# Side-chain replacements in a minibinder against a YCII-related protein

The target is a bacterial YCII-related domain-containing protein.

Target sequence: MSDNYTWSYEDAQGAPMGELGMATVAFPTQADAEAWLSEEWGTLADAGVQAVTLRRGEEVVYGPMSLSPAD

Starting binder sequence: SNKVLIVSDDEYYFFDSEGTEIYAKIYEKKDSGVKYADAYVEAEDKYYDARIVEDSDGFYVAYFINKKDNDYTMIQRAKVIKIQ

Co-folded model of the target and the binder:
């Protein structure tokens, strides 16, 4: 029995964003979630997501992580 | 205008648009294609845990995790510099 990994999203004000019209995707491993983000971060940013938090079940693994590149 | 130089299978150098050098040493490669790395930012004298993955367009996406400094994180998307 394993907890799935998911991303949660925050807008520019730090408020939680609900569903973005995309299917919620759960990942069996942390690395799968991270590989997915590498392809989708631009789409998420275009939809208004400013930061993402990686979760395993309800536990925060890390985040919030800004989708804006560091200067 | 972020760039990455692939020095070897486990040594990647990232350069941001201001010329900051980030030295990444890969310590684990996951089946999903994500590389886990220790990243050292010389100008800051700080270490980050890094996730490095090539996207479908051939850019390297890297994000840097510093849980000890209250979780400062960032994403860089870097173009590969031709080695030859």
């Amino acid at each position: 029995m394993s907890d799935n990994y998911t991303w949660s999203y925050e807008d520019a004000q730090g408020a939680p964003m609900g569903e973005l019209g995309m299917a919620t995707v759960a990942f069996p491993t942390q690395a799968d979630a991270e590989a997915w983000l590498s392809e989708e971060w631009g789409t998420l940013a275009d939809a208004g997501v400013q930061a993402v938090t990686l979760r395993r079940g309800e536990e925060v693994v890390y985040g919030p992580m800004s989708l804006s590149p560091a200067d | 205008s972020n760039k990455v130089l692939i020095v070897s299978d486990d040594e990647y150098y990232f350069f941001d648009s201001e010329g900051t050098e980030i030295y990444a040493k890969i310590y684990e490669k996951k089946d999903s294609g994500v590389k886990y790395a220790d990243a050292y930012v010389e100008a800051e004298d700080k270490y980050y845990d890094a996730r490095i993955v090539e996207d479908s367009d051939g850019f390297y996406v890297a994000y840097f995790i510093n849980k000890k400094d209250n979780d400062y994180t960032m994403i860089q998307r870097a173009k590969v510099i031709k080695i030859q």

All structures and outcomes here come from computed predictions, not from measurements.

## Variant 1: E44K

Problem: What does reversing a charge in a binder loop with E44K do?

Solution: Predicted binding is stronger. Neither side chain holds a steady target contact, but binder Q76 gains a hydrogen bond to the backbone of target L67, so the benefit is probably indirect. E44K joins the parent sequence, the running best from which each variant is made and against which it is judged.

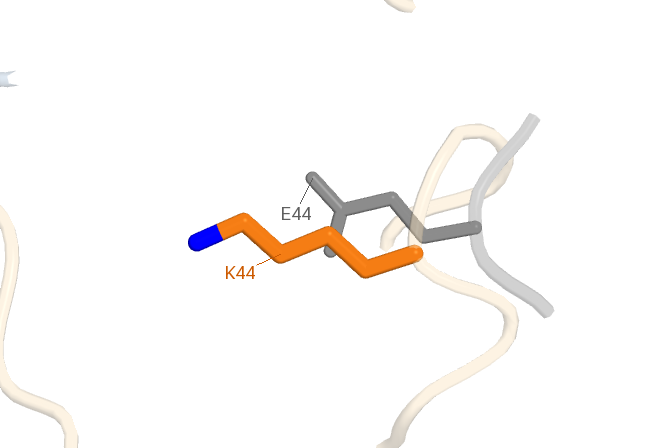
E44K, with the old side chain gray and the new one orange; target residues, blue in close-ups, are too distant to appear. Only one of the repeated predictions is pictured each time, with dashes for its possible hydrogen bonds; only those that persist from model to model count as bonds in the text.

## Variant 2: V61L

Problem: V61L lengthens a hydrophobic side chain on binder strand 6. How does it fare?

Solution: It underperforms in silico. Valine rests against target S38, whereas leucine meets target W41. Binder Y36 and K67 gain contacts, but binder S56 loses its hydrogen bonds to target E39, and binder M74 leaves target W41. The extra bulk may displace useful neighbours.

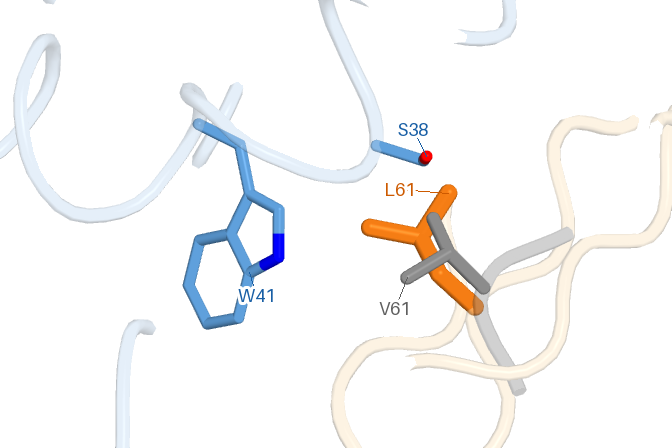
V61L beside target S38 and W41.

## Variant 3: S32D, V53F, S56D

Problem: What happens when the binder takes S32D and S56D in loops, with V53F on strand 5?

Solution: Predicted binding is far weaker, and no reliable pose emerges. In the parent sequence, S32 hydrogen-bonds to the backbone of target A31, V53 touches target S38, and S56 bonds to target E39. The aspartates could be repelled by this acidic helix, or phenylalanine could crowd it; the effects cannot be separated.

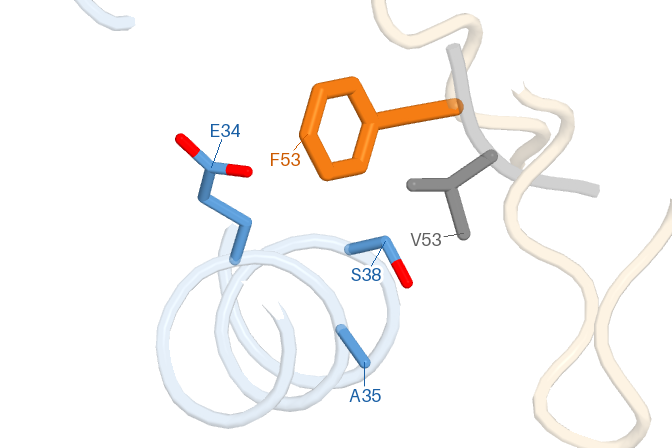
V53F with target E34, A35 and S38.

## Variant 4: V34F

Problem: V34F puts an aromatic ring on binder strand 4. What is the expected effect?

Solution: Predicted binding is essentially unchanged, and valine stays. Valine lies against target A31, E34 and A35; in a shifted pose, phenylalanine reaches target Y62, G63 and M65 instead. Binder K30 and S32 lose target A31, so the gains and losses may cancel.

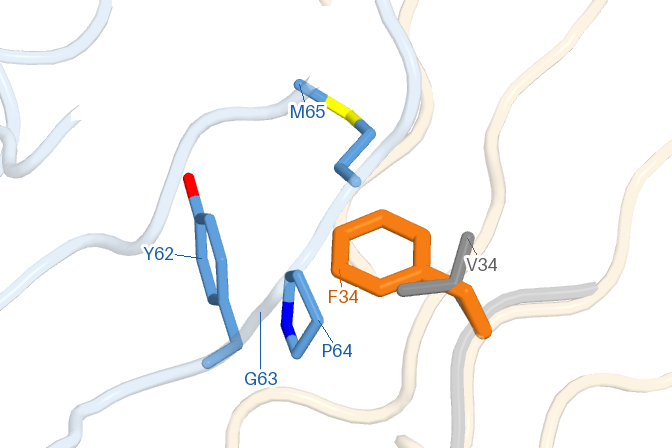
V34F near target Y62, G63, P64 and M65, with the old binder laid onto the new pose.

## Variant 5: R51E

Problem: How does the charge reversal R51E on binder strand 5 compare with the parent sequence?

Solution: It is a much poorer predicted binder. Arginine packs against target E34 and forms a salt bridge with it, while the variant cannot be placed with confidence. Glutamate presumably turns that attraction into repulsion.

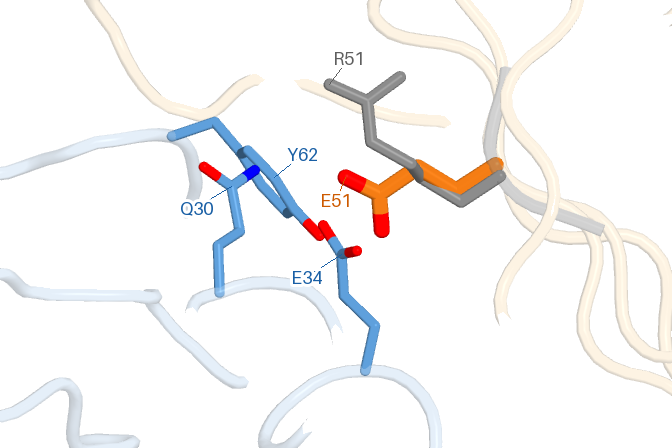
R51E laid onto the earlier pose, with target Q30, E34 and Y62.

## Variant 6: Y72S

Problem: Y72S trades a ring on binder strand 7 for a small polar group. What follows?

Solution: The variant performs about equally in silico and is not kept. Tyrosine covers target Y62, G63 and M65, whereas serine hydrogen-bonds to the backbone of target S38 in a different pose. Because the binder moves, the tie does not show that tyrosine is dispensable in the original arrangement.

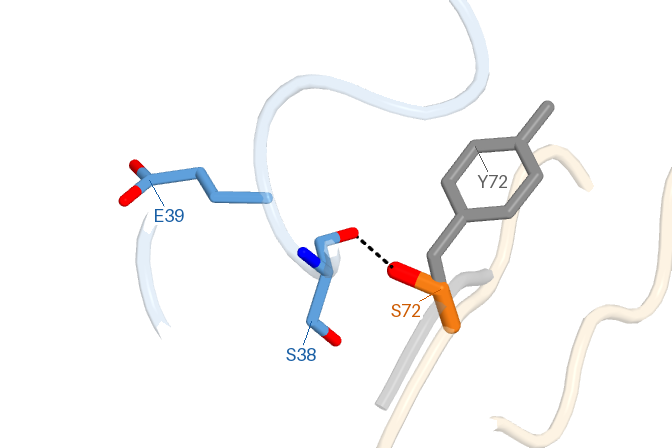
Y72S near target S38 and E39, with the old binder laid onto the new pose.

## Variant 7: V34T, I65R, K67E

Problem: What comes of combining V34T on binder strand 4, I65R on strand 6 and K67E in a loop?

Solution: The set is expected to hurt greatly. The binder adopts another pose, where T34 only grazes target P64, abandoning valine's helix contacts. Position 65 swaps target Y62 for packing against W41 and a hydrogen bond to the L67 backbone. Position 67 loses its bond to the target V61 backbone. No single replacement can be blamed.

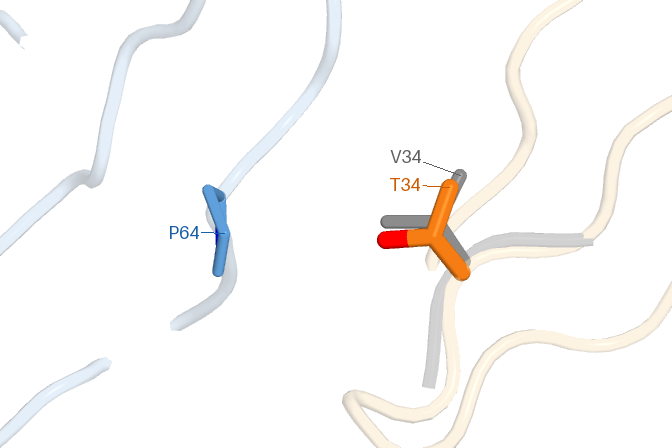
V34T near target P64, with the old binder laid onto the new pose.

## Variant 8: V34T

Problem: What does the binder replacement V34T do alone?

Solution: It is predicted to diminish binding, though less than the triple replacement. Threonine resembles valine in shape but merely brushes target A31 and A35. The pose shifts, binder S32 loses target A31, and binder Y36 loses its hydrogen bond to target E34. A hydroxyl probably suits this alanine patch less well than a methyl group.

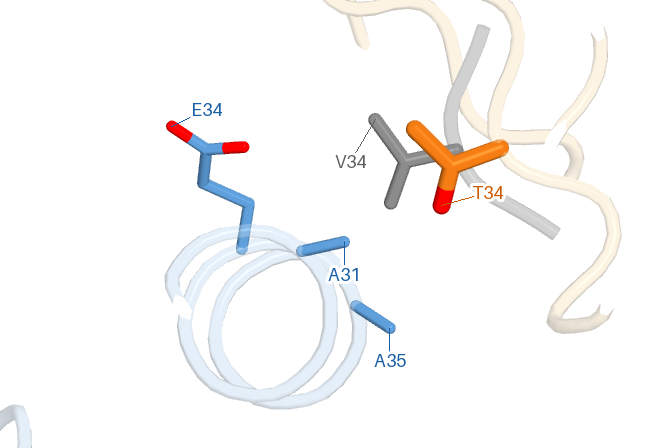
V34T with target A31, E34 and A35.

## Variant 9: I65R, Y72R, M74F

Problem: How does the binder respond to I65R on strand 6 with Y72R and M74F on strand 7?

Solution: Predicted binding is weaker. The original three residues together cover target W41, Y62, G63, M65 and L67. In the variant's different pose, R65 leans on target W41, while R72 and F74 have no lasting contact. Losing this largely nonpolar coverage is a plausible cause.

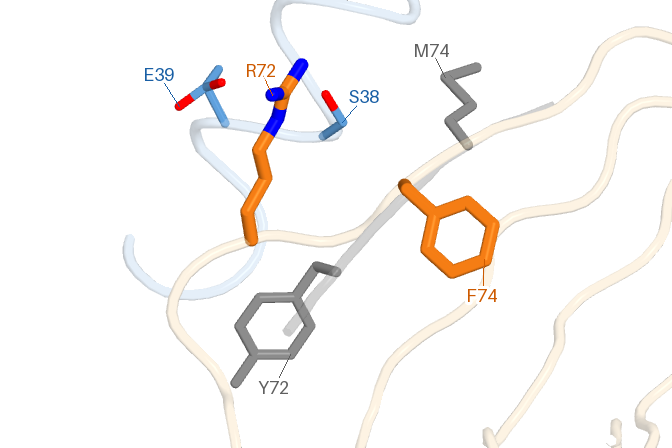
Y72R and M74F with target S38 and E39, the old binder laid onto the new pose.

## Variant 10: V34M, Y36K, S56K

Problem: Binder strand 4 receives V34M and Y36K, and a loop receives S56K. What is the result?

Solution: The variant underperforms badly in silico, with no dependable pose. The replacements remove the valine on the target helix, the tyrosine bonded to target E34 and the serine bonded to target E39. Lysines might seem suited to those glutamates, but added charge apparently cannot make up for the lost fit.

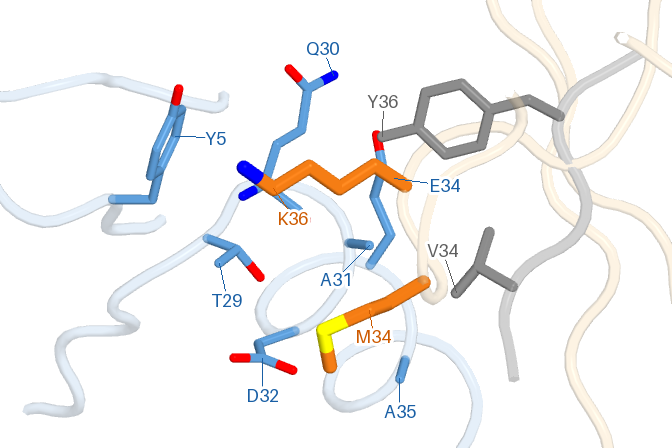
Y36K and V34M laid onto the earlier pose, with target residues including A31, D32, E34 and A35.

## Variant 11: V61N, T73G, Q76V

Problem: What do V61N on binder strand 6, T73G on strand 7 and Q76V in a loop do together?

Solution: They are predicted to diminish binding sharply. The pose shifts, and none of the new residues keeps a steady contact. Position 61 loses target S38, position 73 its faint touch on target M65, and position 76 both target W41 and the bond to the L67 backbone. Binder Y63 also loses its bond to the target E34 backbone. Glycine may loosen the strand, but its share is unknown.

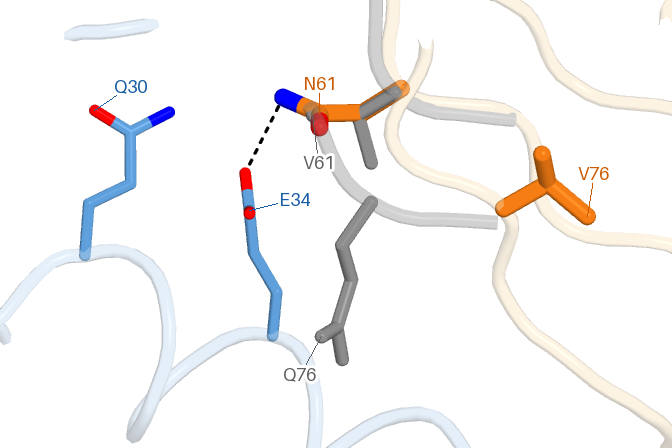
Q76V and V61N with target Q30 and E34, the old binder laid onto the new pose.

## Variant 12: V61R, Y72R, V80E

Problem: V61R, Y72R and V80E add charges to binder strands 6, 7 and 8. How do they fare?

Solution: This is a far poorer predicted binder, and its placement is uncertain. In the parent sequence, V61 meets target S38 and Y72 lies on target Y62, G63 and M65, while V80 has no steady contact. Long, charged arginines may fit those sites poorly, though V80E could also affect the fold.

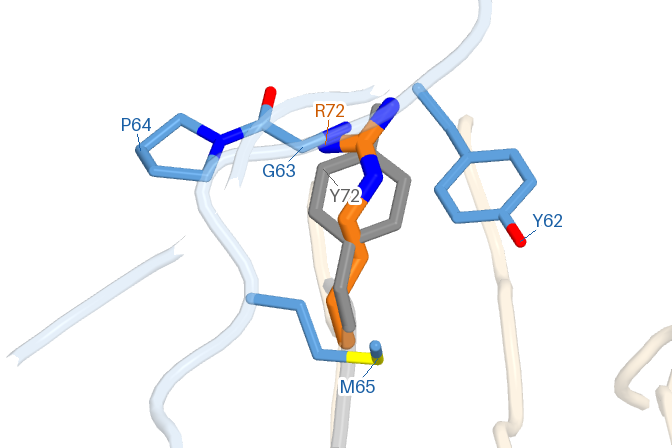
Y72R laid onto the earlier pose, with target Y62, G63, P64 and M65.

## Variant 13: R51P

Problem: What is expected from R51P, a proline in binder strand 5?

Solution: Modelled binding is much weaker. The salt bridge to target E34 disappears, and proline sits against target G63 and M65 in a different pose. Lacking a backbone NH, proline may distort the strand. Together with R51E, this suggests that arginine helps fix the binder's position.

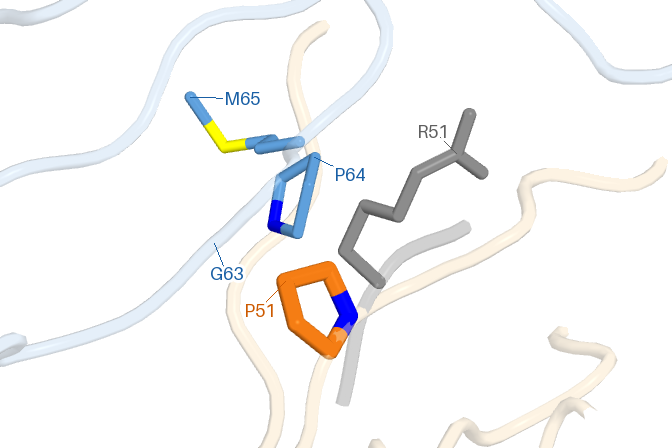
R51P near target G63, P64 and M65, with the old binder laid onto the new pose.

## Variant 14: V53L, V61N, T73F

Problem: What happens with V53L, V61N and T73F on binder strands 5, 6 and 7?

Solution: The variant outperforms in silico, and all three replacements join E44K in the parent sequence. Leucine keeps valine's contact with target S38 and adds A35. Asparagine replaces simple packing against target S38 with hydrogen bonds to its backbone, its side chain and target W41. F73, like threonine, only skims target M65.

The contacts point to positions 53 and 61, but neither replacement is tested alone. N61 makes no such bonds in variant 11, so its value probably depends on its surroundings.

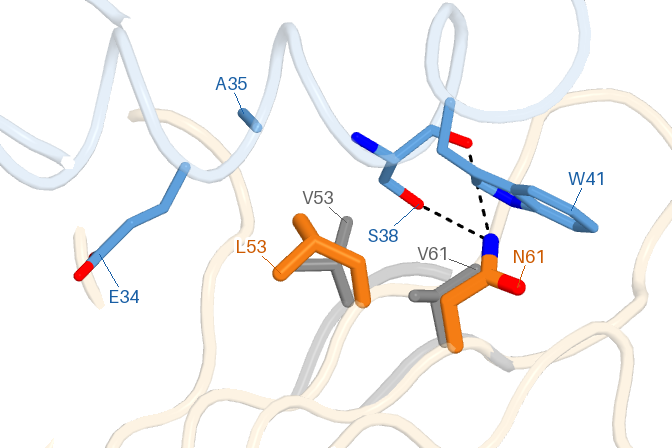
V53L and V61N with target E34, A35, S38 and W41.

## Variant 15: L53S, Y63M, M74Y

Problem: How does the new parent sequence respond to L53S, Y63M and M74Y on strands 5, 6 and 7?

Solution: Predicted binding falls steeply, leaving no trustworthy pose. Beforehand, L53 touches target A35 and S38, and M74 touches target W41 and M65. Binder Y63 bonds to the backbone of target E34 and S38 while packing against E34, L37 and M65. Methionine lacks tyrosine's hydroxyl, serine offers less packing and tyrosine is bulkier at position 74; any of these could contribute.

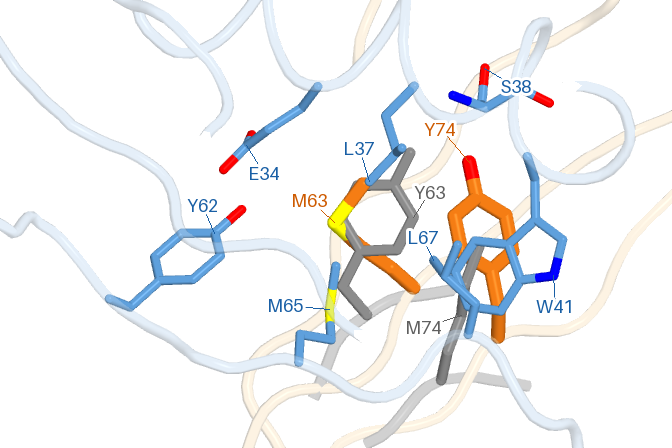
Y63M and M74Y with target residues including E34, L37, S38, W41 and M65.

## Variant 16: Y72H

Problem: Y72H exchanges one ring for another on binder strand 7. What is the effect?

Solution: It is expected to hurt severely. Tyrosine spans target Y62, G63, P64 and M65, and with histidine no convincing pose is found. The smaller, more polar ring may cover this stretch poorly. Yet serine is tolerated in the earlier parent sequence, in another pose, so size and polarity alone do not explain the result.

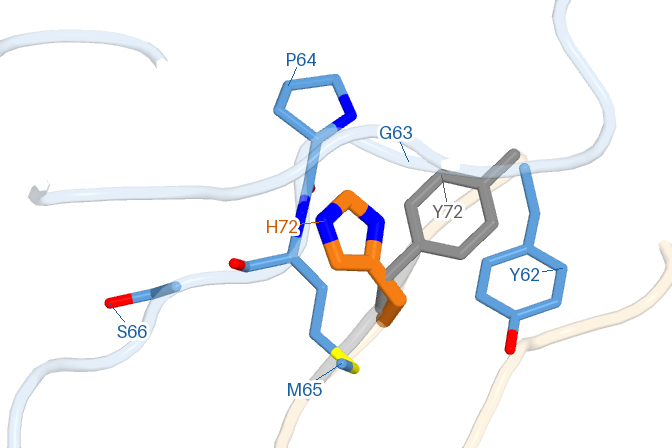
Y72H laid onto the earlier pose, with target Y62 through S66.

## Variant 17: Y36Q, L53E, Y63W

Problem: What do Y36Q, L53E and Y63W do on binder strands 4, 5 and 6?

Solution: They underperform by a wide margin in silico. Q36 loses the hydrogen bond to target E34, and E53 trades leucine's packing for a bond to target S38. W63 still lies against the target helix and M65 but lacks tyrosine's bonds to the backbone. As the pose shifts, binder M74 gains target L67, while binder K30 and S32 lose target A31. The losses seem to outweigh the new contacts.

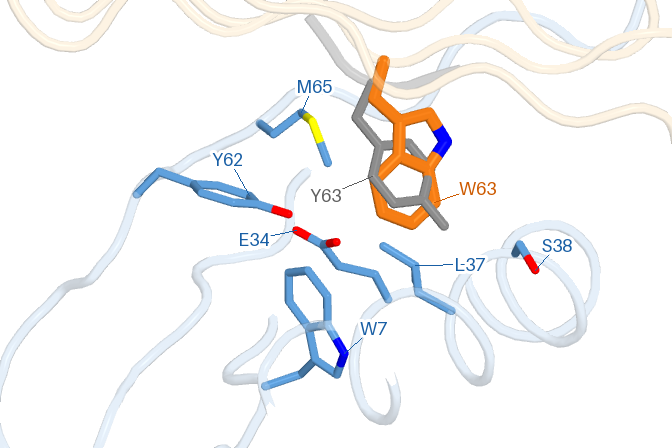
Y63W with target W7, E34, L37, S38, Y62 and M65.

## The best design

Variant 14, carrying E44K, V53L, V61N and T73F, ranks highest. It is a far better predicted binder than the start, and its interface is modelled with confidence.

Final binder sequence: SNKVLIVSDDEYYFFDSEGTEIYAKIYEKKDSGVKYADAYVEAKDKYYDARILEDSDGFYNAYFINKKDNDYFMIQRAKVIKIQ

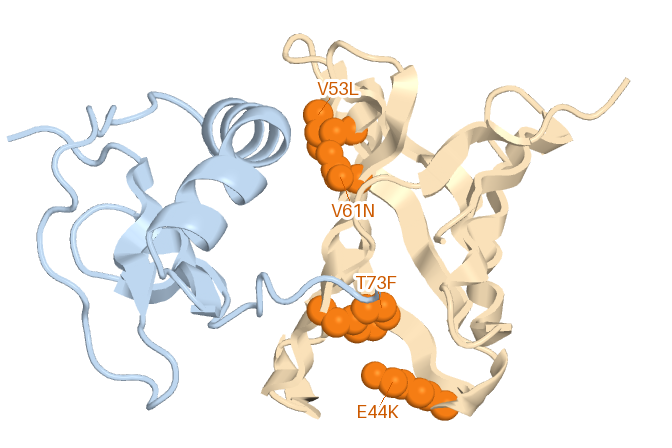
The final complex, with the target pale blue, the binder pale orange and the side chains that differ from the start as orange spheres.

## What this target wants from a binder

Along the target helix, the predictions favor precise polar partners. Binder R51 forms a salt bridge with target E34, and binder Y36 hydrogen-bonds to the same residue. Binder Y63 combines ring packing with bonds to the helix backbone, while the small S32 and S56 bond to target A31 and E39. Of these, only R51 is tested alone.

Beside these, they favor nonpolar side chains at binder positions 34 and 53, facing target A31, A35 and S38. Asparagine at 61, accompanied by L53 and F73, links target S38 and W41.

Over target W41 and the stretch from Y62 to P69, the predictions favor broad packing from binder I65, Y72 and M74, supported by Q76 and R77. Binder K67 and Q76 add hydrogen bonds to the target backbone, and K44 is favored without any steady contact.

The predictions argue against glutamate or proline at binder position 51, threonine at 34, leucine at 61 and histidine at 72. They also disfavor every tested combination that puts new charges in place of neutral interface residues, even positive charges facing the acidic helix.